# Edits to a minibinder against ribosome association toxin RatA

The target is ribosome association toxin RatA from a Gammaproteobacteria bacterium.

Target sequence: MWLSVRRLIAGLLLMPATSLAGEILASSVEHEGDHYSLSVTALIDAPIEIVYQSITDFDNLAAINPAIEESELRSMPDAETQRVRSVIKVCILVFCKRIEQVQDVTMKAGYVIEAVVLPAHSDFRSGLARWQLTTRGTSTELLFTNTFEPDFWVPPVIGPWLIKRKLISEVAETAMYIEVKVK

Starting binder sequence: DDEDLERAYAAFMDAQIAFAAAQENDDAWAAIVDGLDDGSEDSLRKRALFDDVQRSMVVFQRYAQRKAEQQ

This is the structural model for those sequences.
Amino acid sequence: MWLSVRRLIAGLLLMPATSLAGEILASSVEHEGDHYSLSVTALIDAPIEIVYQSITDFDNLAAINPAIEESELRSMPDAETQRVRSVIKVCILVFCKRIEQVQDVTMKAGYVIEAVVLPAHSDFRSGLARWQLTTRGTSTELLFTNTFEPDFWVPPVIGPWLIKRKLISEVAETAMYIEVKVK
Amino acid sequence: DDEDLERAYAAFMDAQIAFAAAQENDDAWAAIVDGLDDGSEDSLRKRALFDDVQRSMVVFQRYAQRKAEQQ
């Protein structure tokens, strides 16, 4: 009775807990008026090539980030630019909304990805996102930054806290999905 | 009327300020919001503050929506 339950729990905790979750190393959210600046640094237990392929598979971002309901590569306006549409579910307390954005994405040397919002087709008035990947032993360090102006209402006092909580959750879950794929 | 909207907004701001003032760290509040709190008197008090933010937001949003529809 007592021994068999403890053995099973100990075995499960030792194996999955050590190998499956991304680790958030640092995060911040700041704002001035409607202009928000986010930053998160995370460690993903996967090789850099796998992480890069996963986050640049623009038709399938919903498979690795549960906040993304739809994603698609819409077009390539020029040789260096990929136009990506995404639909993200954002809940502000009990009010949930589907947020659409269209971004022009450039993939730069050194595992850097930059995405600029097209305001005319997005629920944002501006946006610039940047992903930078760096090898850390057998793992990958992700630095994500995003500066944006939402075209939807955000609560004035708790908004930054809600945004930070969502950012941390999304990055951790995305890292976990990527890590599971390599196991 | 406009006076009701102002009172609803003030109540919502007061609730948010009370919630923020009670915050010791983001992780503790995340647990309360997700229902994973420890059930202590402190966590129940913090949960009540969060619930008041939600209730006051609903009231404010109703008045704001009515005003937007009148335009």

All structures are computed, and each outcome comes from comparing predicted interfaces rather than from measurement.

(1) A30F, L36N and M57I together are predicted to improve binding over the starting design. In helix 2, A30 only grazes target R165, whereas F30 lies against target W161, K164, R165 and I168. Loop position 36 has no stable contact either way, and I57 in helix 3 keeps methionine's contacts with target L93, F95 and W153 but loses I92. The ring's broad coverage is a plausible cause, although no edit is isolated. All three enter the running best.

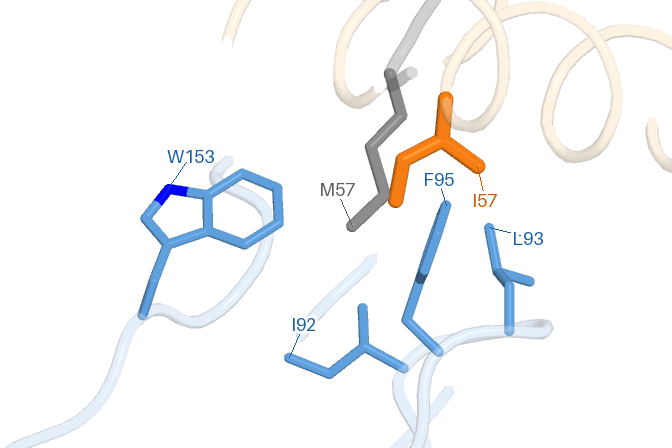
M57I beside target I92, L93, F95 and W153, with the old side chain gray, the new one orange and target residues blue. Only one of the repeated predictions is pictured each time, with dashes for its possible hydrogen bonds; some don't hold up in repeat predictions, and the text doesn't count them.

(2) Binding is predicted to improve with Q54E and Q61R, both in helix 3. Each replaces a neutral amide with a charged group, yet position 54 still rests on target L93 and position 61 on target F95. The contacts do not explain the gain. Both edits are carried forward.

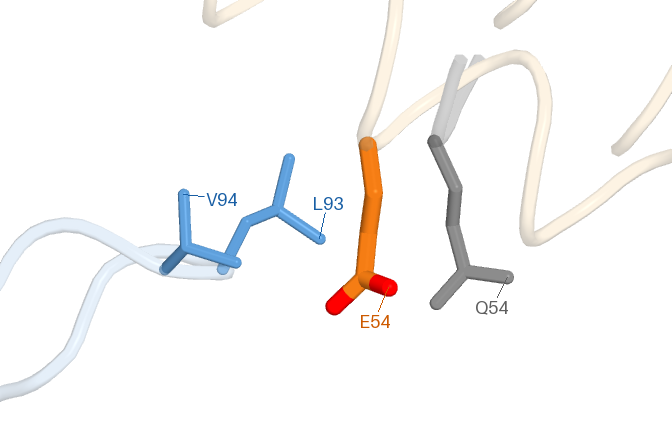
Q54E beside target L93 and V94.

(3) F12Y, Q23F and E54D are predicted to impair binding severely. Beforehand, F12 in helix 1 meets target W153, E54 meets target L93, and Q23 has no lasting partner. The variant cannot be placed reliably on the target, so the cause is unresolved, and the running best stands.

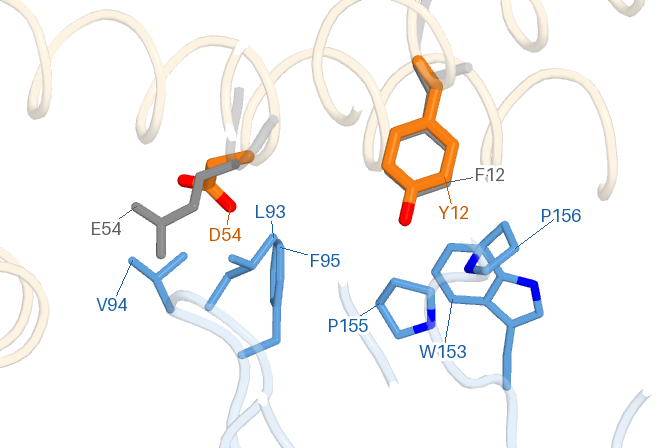
F12Y and E54D with target L93, V94, F95, W153, P155 and P156.

(4) Q23I, in helix 1, is predicted to improve binding. Where glutamine makes no stable contact, isoleucine packs against target W161, suggesting that a branched hydrocarbon suits the indole ring. Binder F12 also gains target L93, and binder M13 and I17 gain target V157. Binder D26 loses its salt bridge to target K164, and binder F50 leaves target W161. The edit joins the running best.

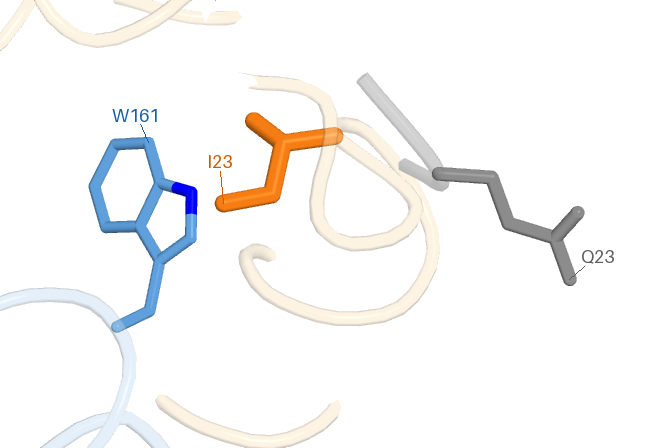
Q23I beside target W161, with the old binder laid onto the new pose.

(5) The combination of Y9E, W29M and V33I is predicted to impair binding. Position 9 in helix 1 loses a marginal contact with target P156. In helix 2, M29 still meets target W161, but I33 only brushes target L162, where valine reaches W161, L162 and R165. The larger isoleucine may fit this spot poorly, though the edits are not separated. None is kept.

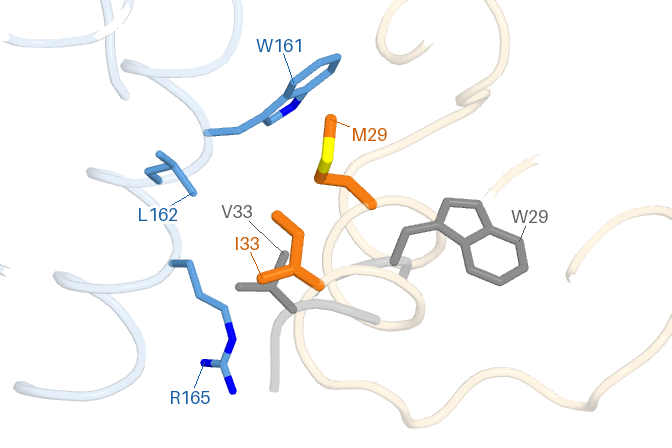
V33I and W29M beside target W161, L162 and R165.

(6) Introducing F19L and F60R is predicted to impair binding. F19 in helix 1 spans target I158 and W161, while leucine retains only a glancing contact with I158. Position 60 in helix 3 has no consistent partner before or after. Lost aromatic packing could explain the result, but either edit may contribute, and both are dropped.

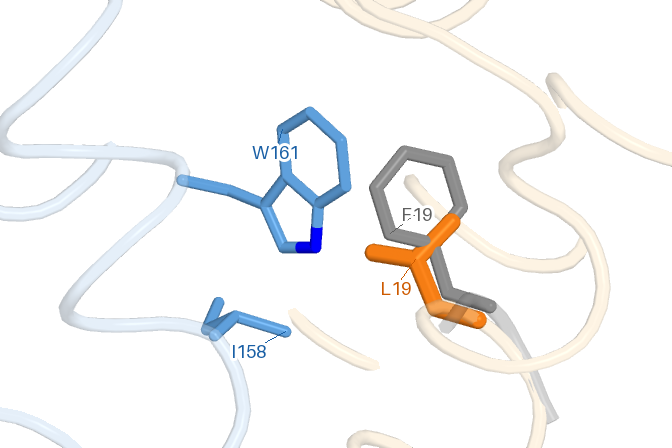
F19L beside target I158 and W161.

(7) V33I paired with F60R is predicted to impair binding greatly. In the running best, V33 sits against target W161, L162 and R165, and F60 makes no lasting contact. The variant's placement is too uncertain for new contacts to be read, and it is set aside.

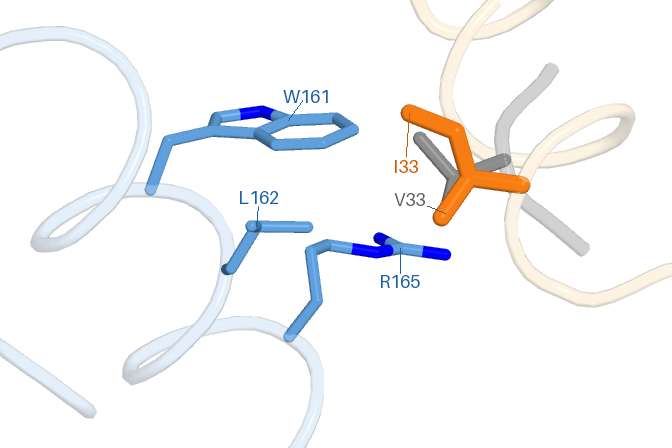
V33I with target W161, L162 and R165.

(8) For W29M, V33I and F60R, the prediction is a large impairment of binding. M29 stays on target W161, I33 holds only L162 of valine's target partners, and R60 now reaches target W153. Binder F19 also loses target W161. The impairment exceeds that in trial 5, which has Y9E instead of F60R, pointing to the arginine as an added burden. The running best is unchanged.

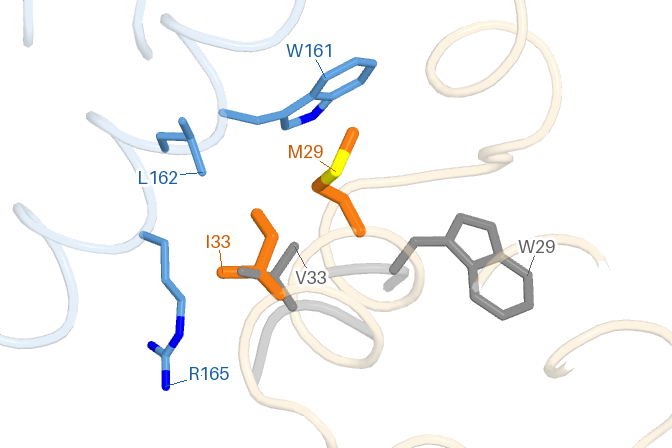
V33I and W29M with target W161, L162 and R165.

(9) F30Y, E54G and R61K are predicted to impair binding sharply. Y30 merely skims target R165, giving up phenylalanine's packing on target W161, K164 and R165. E54 rests on target V94 in the running best, whereas G54 just grazes target L93. K61 keeps target F95 and adds W153. The tyrosine hydroxyl may be hard to accommodate, and glycine may loosen helix 3, but their shares are unknown. All three edits are discarded.

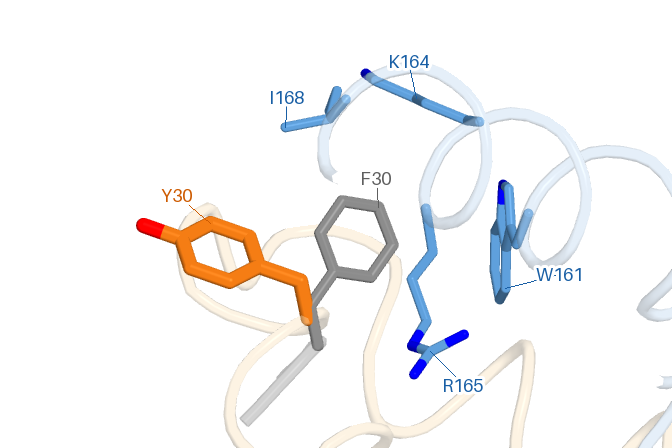
F30Y beside target W161, K164, R165 and I168.

(10) Together, F19Y, N25I and V33S are predicted to impair binding strongly. Y19 retains target I158 and W161, and loop residue I25 packs on W161, which asparagine only brushes. However, S33 loses all of valine's contacts, the binder shifts, and its F30 leaves target W161. A small polar serine probably cannot replace valine's nonpolar surface, though it is not tested alone. Nothing is carried forward.

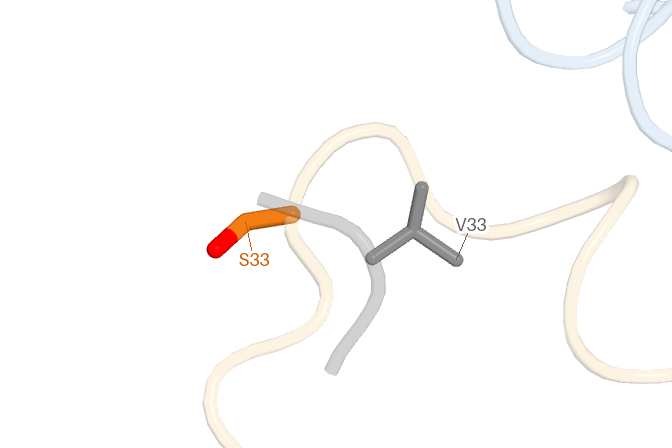
V33S with the old binder laid onto the new pose and no target residue near enough to draw.

(11) F60R alone is predicted to impair binding severely. Arginine meets target W153, where phenylalanine has no stable contact, but binder F19 loses target I158 and W161, and binder D27 no longer packs against target K164. This edit could therefore account for the large losses in trials 7 and 8, although the milder result in trial 6 is unexplained. F60 may support the binder's own helical packing, and it stays.

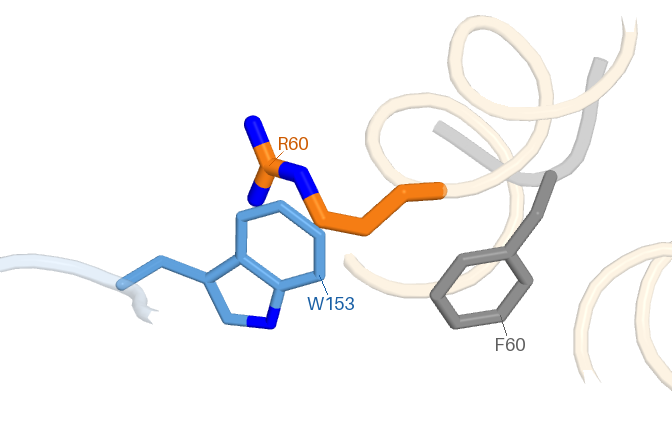
F60R beside target W153, with the old binder laid onto the new pose.

(12) On its own, F19L is predicted to impair binding. Leucine keeps target I158 but not W161, and the salt bridge between binder D27 and target K164 disappears. The smaller side chain apparently cannot span both hydrophobic residues as the ring does, consistent with trial 6. F19 is retained.

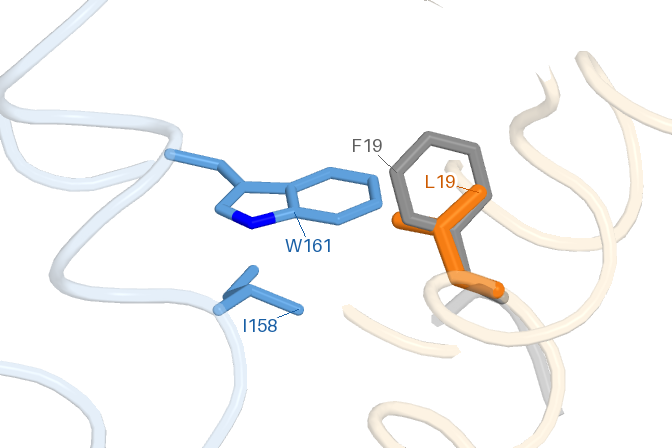
F19L with target I158 and W161.

(13) With D52R and F60R, binding is predicted to be greatly impaired. Position 52 in helix 3 has no steady partner in either form. R60 meets target W153 and lies near the like charge of target K97, while binder F19 loses target I158. Repulsion may contribute, but F60R alone already gives a large loss. Neither edit is adopted.

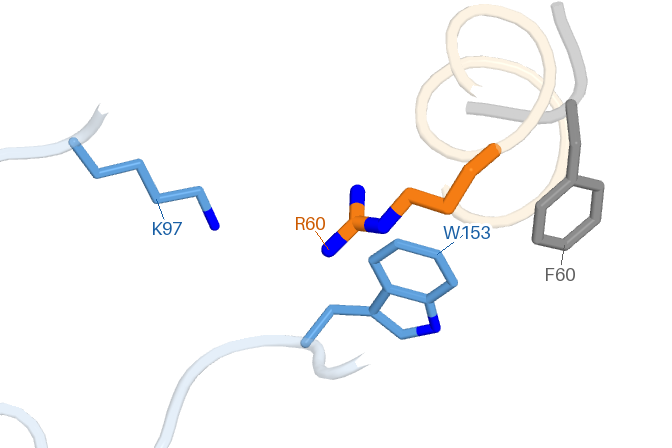
F60R beside target K97 and W153, with the old binder laid onto the new pose.

(14) W29M and V33I are predicted to impair binding. M29 remains on target W161, I33 is reduced to a light touch on target L162, and helix 1 loses contacts with target L93, V157 and I158. The pair is thus unfavorable without Y9E or F60R, perhaps because reshaping helix 2 disturbs its neighbor. The running best keeps W29 and V33.

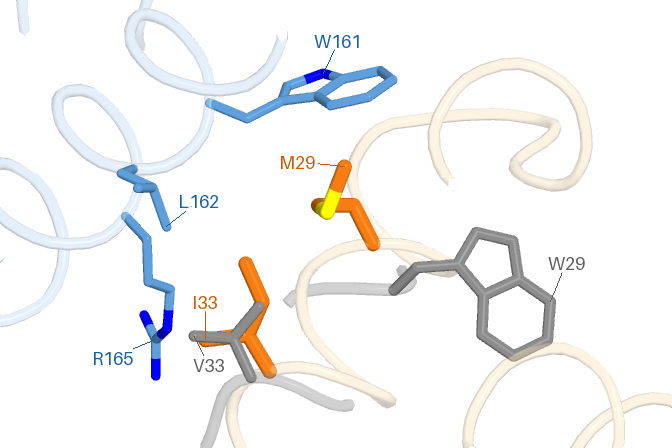
V33I and W29M near target W161, L162 and R165.

(15) Q16K, I23T and R61L bring a large predicted impairment of binding. In the running best, Q16 in helix 1 hydrogen-bonds to the backbone of target V157 and I158, I23 covers target W161, and R61 meets target F95. Lysine cannot accept hydrogen bonds as an amide does, and threonine offers less nonpolar surface. With no dependable pose for the variant, these reasons remain conjecture. The edits are dropped.

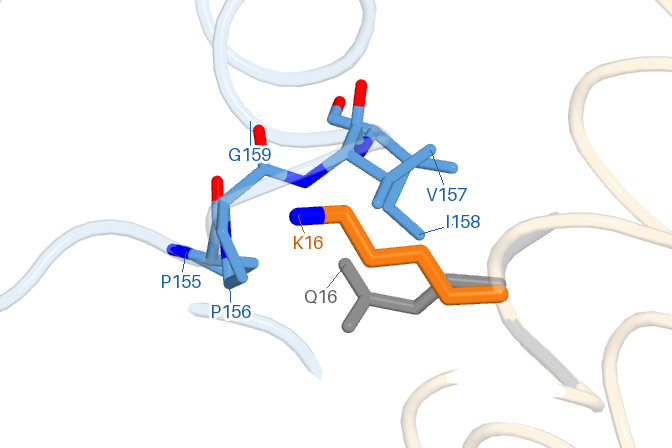
Q16K near target P155, P156, V157, I158 and G159, with the variant laid onto the earlier design's pose.

(16) Combining D37E with F60R is predicted to impair binding heavily. Neither loop residue D37 nor F60 steadily contacts the target, and the variant has no trustworthy placement. The outcome resembles that of F60R alone and says little about D37E. Neither is kept.

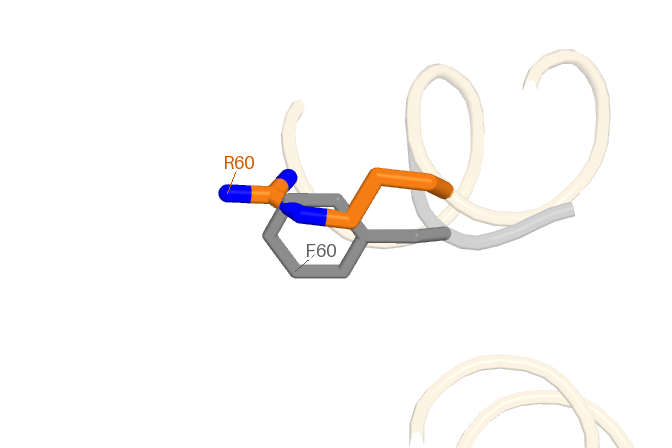
F60R with the variant laid onto the earlier design's pose and no target residue near enough to draw.

(17) F12Y, I23R and E54D are predicted to impair binding severely. Before editing, F12 lies on target L93 and W153, I23 on target W161 and E54 on target V94; afterward, no reliable pose emerges. Trial 3 shares F12Y and E54D, casting suspicion on that pair, though a charge at position 23 may also be costly. The running best stands.

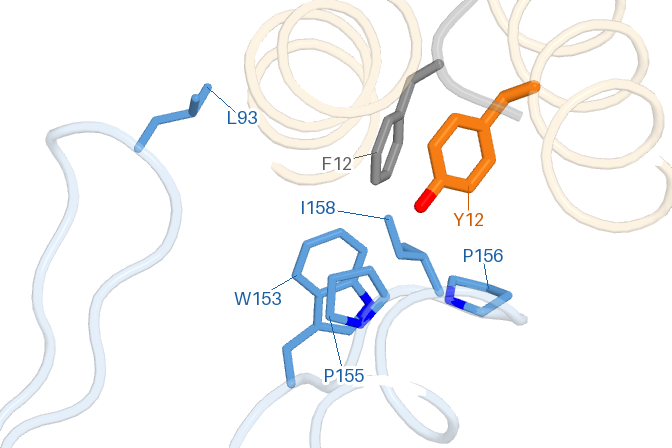
F12Y with target L93, W153, P155, P156 and I158.

(18) Binding is predicted to be impaired by F12P, V58I and R61L. P12 loses the ring's contacts with target L93 and W153, and I58 in helix 3 loses target F95, while L61 keeps F95 and adds W153. The binder shifts, bringing its Y9 onto target W153. Proline may also distort helix 1, but its effect is not isolated. These edits are not retained.

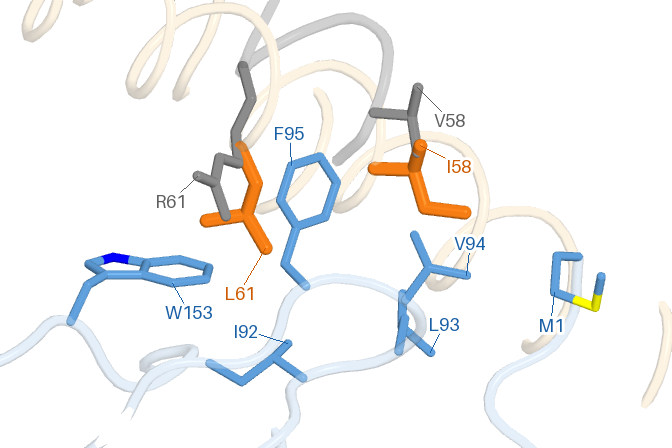
R61L and V58I with target M1, I92, L93, V94, F95 and W153.

The best design overall comes from trial 4 and carries Q23I, A30F, L36N, Q54E, M57I and Q61R. It is predicted to bind far better than the starting design, with a confidently modelled interface.

Final binder sequence: DDEDLERAYAAFMDAQIAFAAAIENDDAWFAIVDGNDDGSEDSLRKRALFDDVERSIVVFRRYAQRKAEQQ

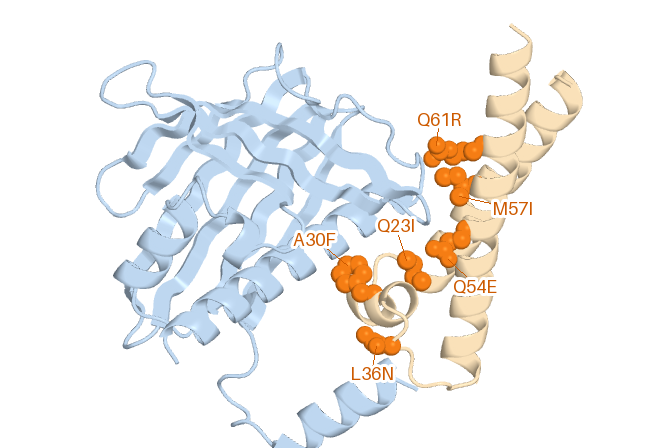
The final complex, with the target pale blue, the binder pale orange and side chains that differ from the start as orange spheres.

The predictions favor a binder that surrounds target W161 with nonpolar side chains: aromatic F19, W29 and F30, and aliphatic I23 and V33. Single edits support isoleucine over glutamine at 23 and phenylalanine over leucine at 19; evidence for the others comes from combined edits. A second hydrophobic patch, target L93, F95 and W153, is covered by binder F12, F50, V53, I57 and V58, with E54 and R61 alongside. Binder M13 and I17 cover target V157. Among polar contacts, the amide of binder Q16 bonds to the target backbone at V157 and I158, and acidic binder D27 and D34 pair with target K164 and R165, respectively.

The predictions disfavor arginine at binder position 60, even though F60 makes no stable target contact. Less certainly, since these edits appear only in combinations, they disfavor replacing binder F12 or Q16, adding a hydroxyl to F30, shortening E54, changing W29 to methionine, or making V33 larger or polar.